# A minibinder against a Micrococcales sigma24 factor

## The starting design and how it sat

The starting design was a 68-residue minibinder that rested its second and third helices against a mostly helical surface of RNA polymerase sigma24 factor from Micrococcales. All structures and binding outcomes described here came from a prediction model, not from measurement.

Target sequence: MDEGQERAYREFAAGAIPHLHRVAYGASRDRHRADDLVQTTLEKMYVAWPRVGRTASSPLAYARKVLVRILIDEQRRAWFRREVSVDAVPEQPAYDGRLRSVEDTPELVAALARLSQRQRLAVLLRHVEGLSVAEVSESMGISESNVKAATREGLGVLREVWGASELAKGAAS

Starting binder sequence: SDDDDEETPAERALRRRLERMSDSGLNEFMREMLNTLDDDDDDDEDPAERYRKFRIMWILFGVMQDRQ

On binder helix 2, N27, M30, R31 and L34 gathered around target W162, and L37 in the following loop touched target H127 and L155. On helix 3, W58 lay against target P18, H19, R22 and V128, while F61 met a hydrophobic patch of target L108, L112, L124 and V128.

Each trial was compared with the working design, the best one found up to that point. Residues belong to the binder unless identified as the target's.

## Trial 1: F54R

With F54R, predicted binding was essentially unchanged, and the swap was not kept. On helix 3, phenylalanine had touched target E129 and G130. Arginine touched target H127 and G130 and hydrogen-bonded to the backbone of target R126, but also approached that residue's positive charge. These effects may have offset each other.

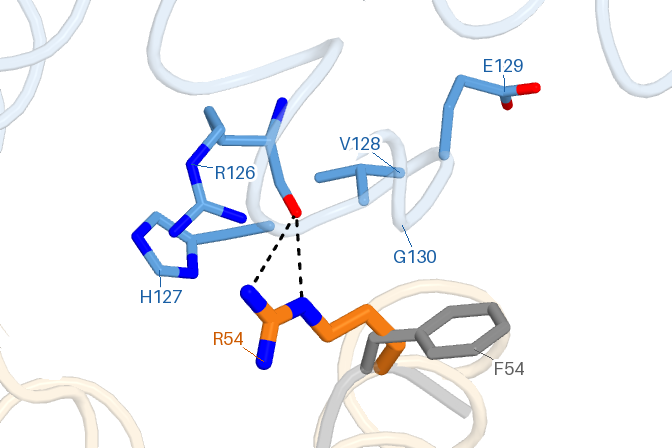
F54R is shown with the old side chain in gray, the new one in orange and target R126 through G130 in blue. Only one of the repeated predictions is pictured each time, with dashes for its possible hydrogen bonds; the discussion ignores those that don't recur across predictions.

## Trial 2: D39E

D39E performed about as well as the working design in silico and was set aside. The loop aspartate had only grazed the target, whereas the longer glutamate lay against target R152 and formed a salt bridge with target R159. Exposed charge pairs often yield little because water competes for both partners, which may have applied here.

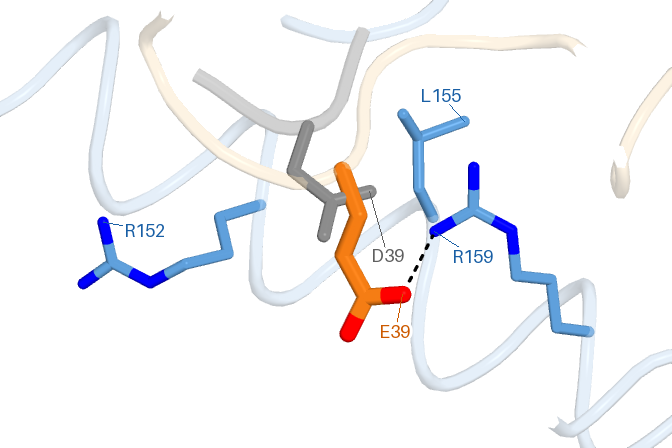
D39E is shown with target R152, L155 and R159.

## Trial 3: D2L/L34T/R67K

D2L/L34T/R67K was computed to be strongly unfavorable and was discarded. Positions 2 and 67 made no lasting target contact before or after. L34 had reached target L158, R159 and W162, but threonine retained only the first. Being shorter, more polar and less suited to a helix, it was a plausible cause, though it was not tested alone.

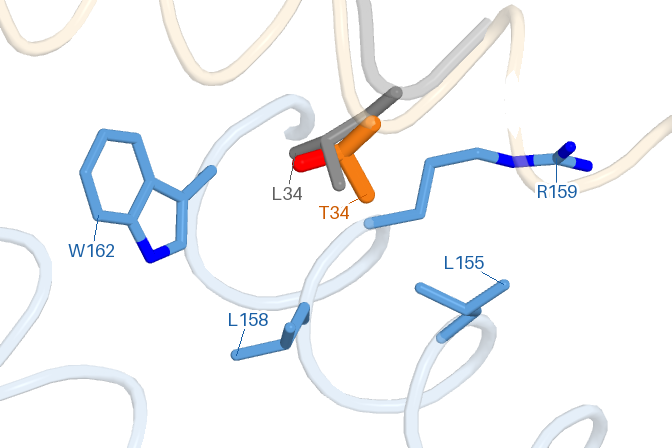
L34T is shown with target L155, L158, R159 and W162.

## Trial 4: R31M

R31M made the binder far less likely to bind, by the model, so arginine stayed. Methionine still touched target W162 and E166, but lost the hydrogen bond to the former's backbone and the salt bridge with the latter. This single swap suggested that helix 2 benefited from arginine's charged, hydrogen-bonding tip as well as its length.

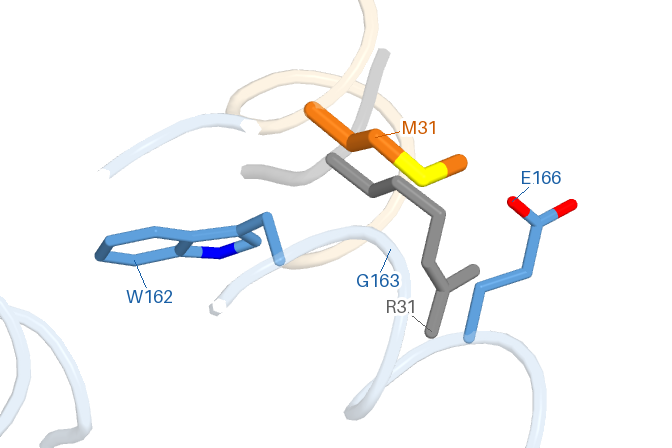
R31M is shown with target W162, G163 and E166.

## Trial 5: L37M/R50S/F54L

L37M/R50S/F54L greatly underperformed in silico and was dropped. It removed the charge of R50 near target R126, but also altered the side chains facing target H127 and L155 (position 37) and target E129 and G130 (position 54). The model could not place the variant reliably, so no new contacts were available to explain the decline.

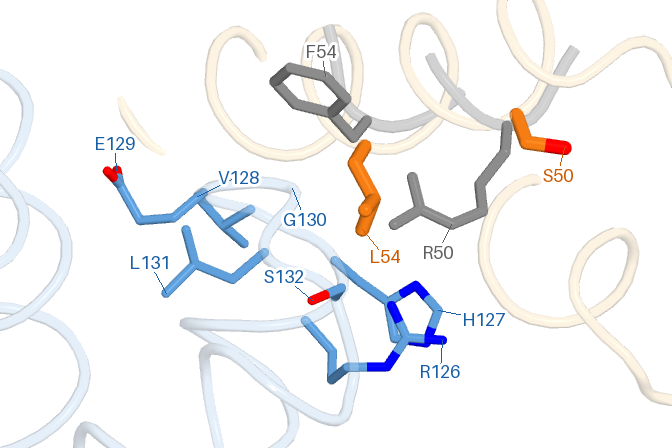
F54L and R50S are overlaid on the earlier pose, with target R126 through S132.

## Trial 6: D2E

D2E was computed to be neutral and was not adopted. Neither acidic side chain held a steady target contact from this spot in the N-terminal loop, so the extra length presumably had nothing to reach.

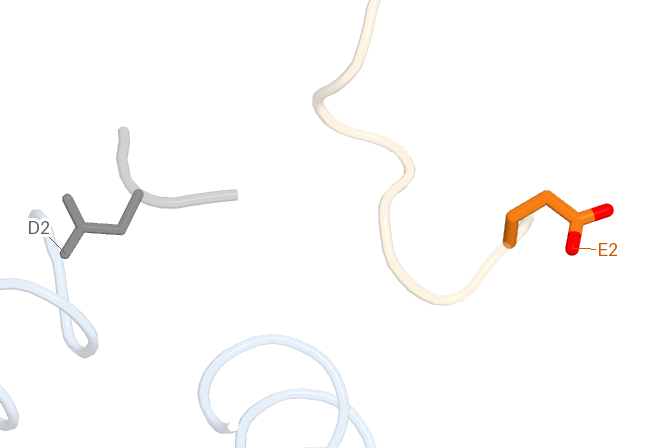
D2E is shown with the old binder overlaid on the new pose and no target residue close enough to draw.

## Trial 7: D40S/R50E/F61M

Predicted binding was sharply reduced by D40S/R50E/F61M, and the starting design remained in place. Loop residue D40 had no stable partner, R50E reversed a charge near target R126, and F61M took the aromatic ring from the target's leucine-rich patch. Losing that ring may have been costly, but with three swaps and no dependable pose, the cause stayed open.

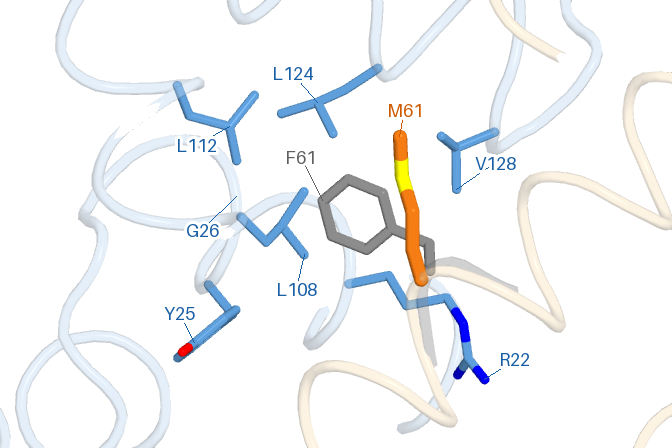
F61M is overlaid on the earlier pose, with target residues including L108, L112, L124 and V128.

## Trial 8: F54H

F54H improved predicted binding and became the working design. Phenylalanine had touched target E129 and G130, while histidine touched only the latter. A smaller, polar ring may suit this spot near charged target residues without bringing arginine's full positive charge. The contacts themselves did not explain the gain.

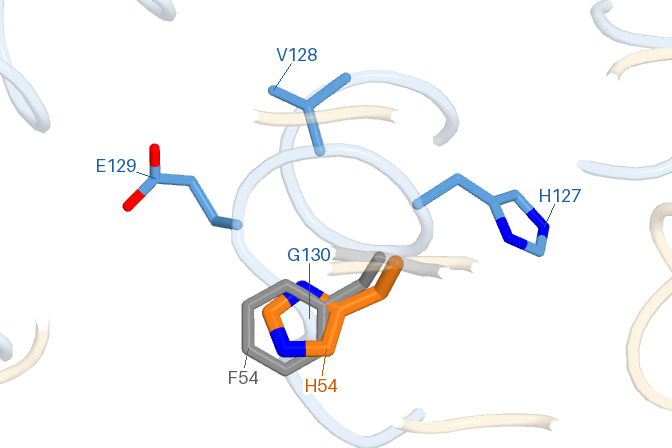
F54H is shown with target H127, V128, E129 and G130.

## Trial 9: D2E

Repeated on the design carrying H54, D2E left predicted binding about the same and was not retained. As before, neither aspartate nor glutamate engaged the target consistently.

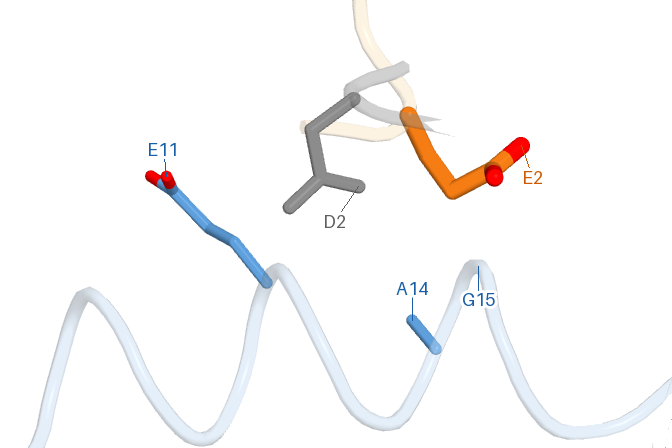
D2E is shown with the old binder overlaid on the new pose, alongside target E11, A14 and G15.

## Trial 10: N27V/L34Y/D40E

By the model, N27V/L34Y/D40E was much less likely to bind, and it was rejected. Valine could not make N27's hydrogen bond to target W162 and touched target L108 instead. Y34 stayed against target L158 and W162 but lost both its packing and its backbone hydrogen bond with target R159. Position 40 remained marginal. The whole binder shifted, perhaps because the altered helix 2 no longer fitted around the target tryptophan.

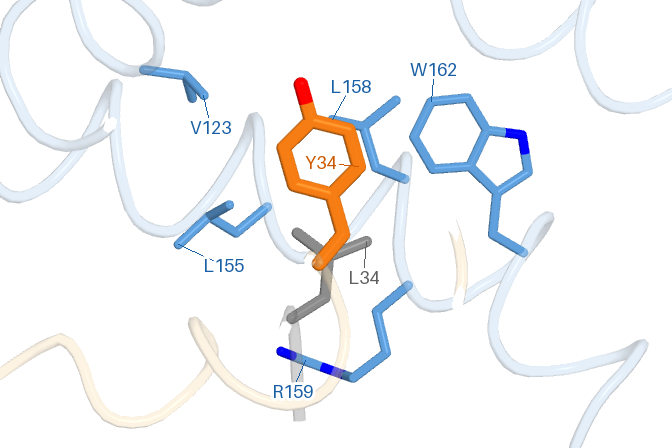
L34Y is shown with target V123, L155, L158, R159 and W162.

## Trial 11: N35K/H54W/F61L

N35K/H54W/F61L was computed to be highly unfavorable and went no further. It put a positive charge where N35 had brushed target R159, enlarged the ring beside target G130, and shrank the side chain facing target L108, L124 and V128. Repulsion, crowding and poorer packing were all possible, but the model gave no trustworthy pose to distinguish them.

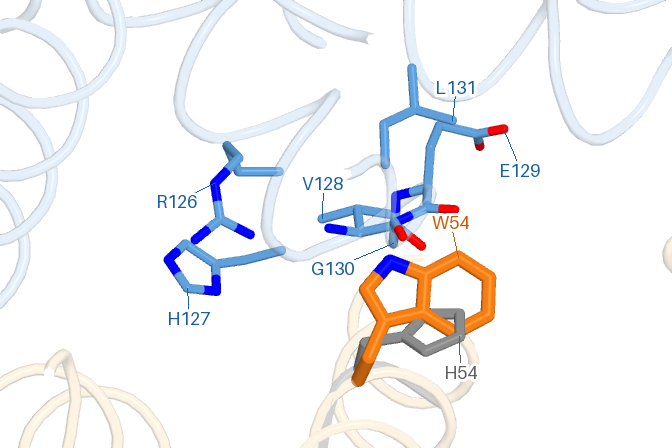
H54W is overlaid on the earlier pose, with target R126 through L131.

## Trial 12: D5F

D5F left the binder about as likely to bind, by the model, and the working design did not change. In the N-terminal loop, aspartate had only skimmed target G15 and H19. Phenylalanine settled against both and against target F12, and its backbone hydrogen-bonded to target H19. A broader contact surface thus brought no clear predicted benefit.

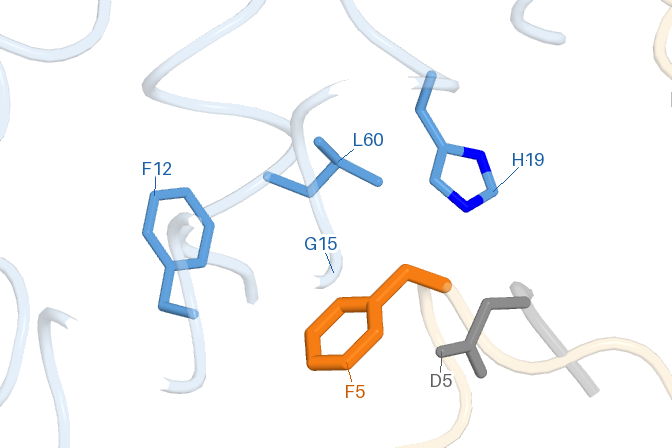
D5F is shown with target F12, G15, H19 and L60.

## Trial 13: D4S/D5F/Q65L

D4S/D5F/Q65L outperformed the working design in silico, and all three swaps were carried forward with H54. Position 4 had no persistent contact either way. F5 replaced aspartate's glancing contacts with packing against target F12, G15, A16, H19 and L60. On helix 3, L65 kept glutamine's contact with target Y25 and the backbone hydrogen bond to target R31, while trading target R22 for target L108.

Leucine plausibly extended the hydrophobic surface beside F61. Since D5F alone had been neutral, the gain probably involved the other swaps or the combination, but neither D4S nor Q65L was isolated.

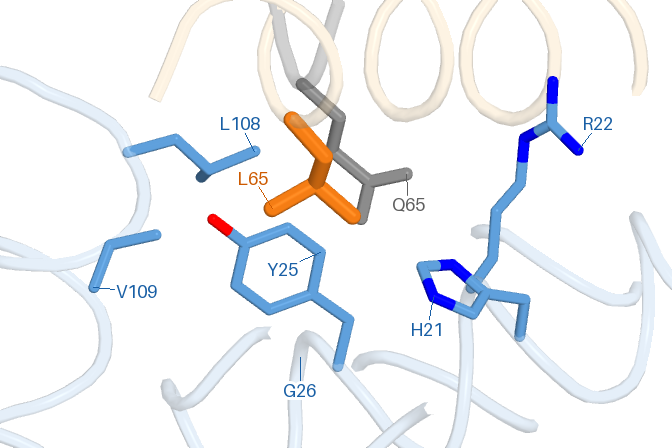
Q65L is shown with target residues including R22, Y25 and L108.

## Trial 14: L34K/L37Y/Q68D

L34K/L37Y/Q68D greatly reduced predicted binding and was not kept. L34K put a charge where leucine had met target L158 and W162, L37Y added bulk near target H127 and L155, and Q68D placed an acid where the terminal glutamine had touched target V109. Disturbing the two leucines was a reasonable suspect, although the pose was too uncertain to confirm it.

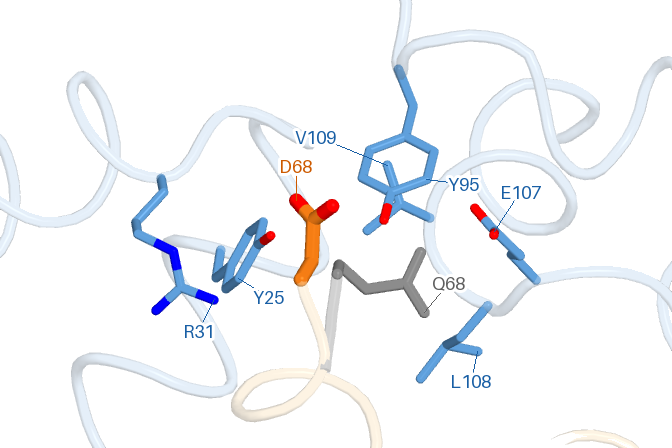
Q68D is overlaid on the earlier pose, with target residues including R31, E107 and V109.

## Trial 15: M57L

M57L roughly matched the working design in silico, so methionine stayed. This helix 3 position exchanged a contact with target V128 for one with neighboring target H127, apparently an even trade between similarly sized hydrophobic side chains.

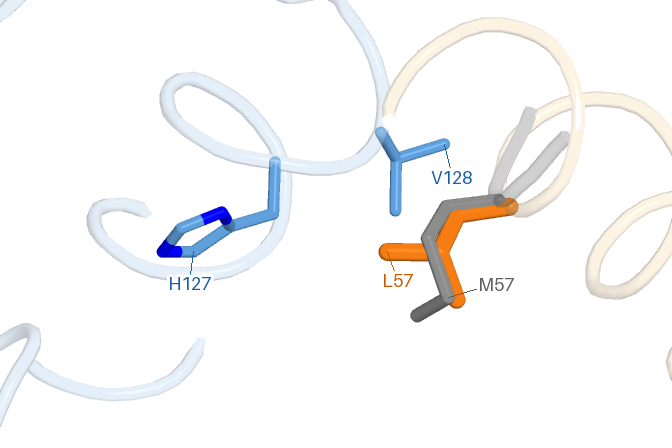
M57L is shown with target H127 and V128.

## The final design: D4S/D5F/F54H/Q65L

The best design came from trial 13. By the model, it was more likely to bind than the start, and its interface was predicted with confidence.

Final binder sequence: SDDSFEETPAERALRRRLERMSDSGLNEFMREMLNTLDDDDDDDEDPAERYRKHRIMWILFGVMLDRQ

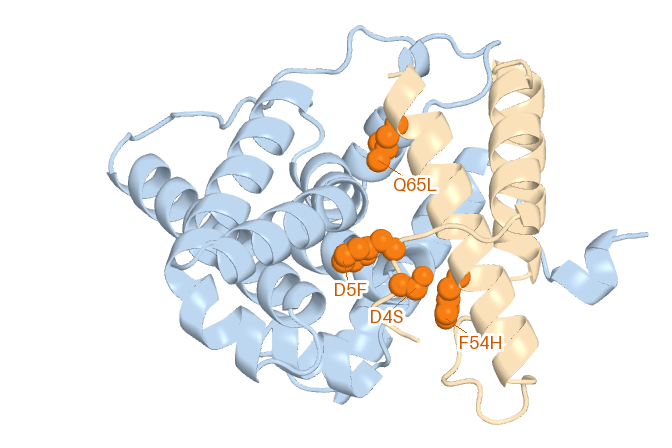
The final complex is shown with the target in pale blue, the binder in pale orange and the side chains changed by D4S/D5F/F54H/Q65L as orange spheres.

## What this target wants from a binder

The predictions favored hydrophobic packing bordered by polar contacts. Around target W162, that meant a hydrogen-bonding N27, arginine at 31 and leucine at 34, with another leucine at 37 against target L155. On helix 3, it meant aromatic W58 and F61 against target V128, a small polar ring at 54, and leucine at 65 beside target Y25 and L108.

Single swaps supported only the choices of R31 and H54. L65 was favored together with S4 and F5, and W58 was never varied.

The predictions argued against methionine at 31 and, less directly, against replacing L34, L37 or F61, since every combination that did so fared far worse. Conservative swaps at 2, 39 and 57 were tolerated but offered no predicted gain.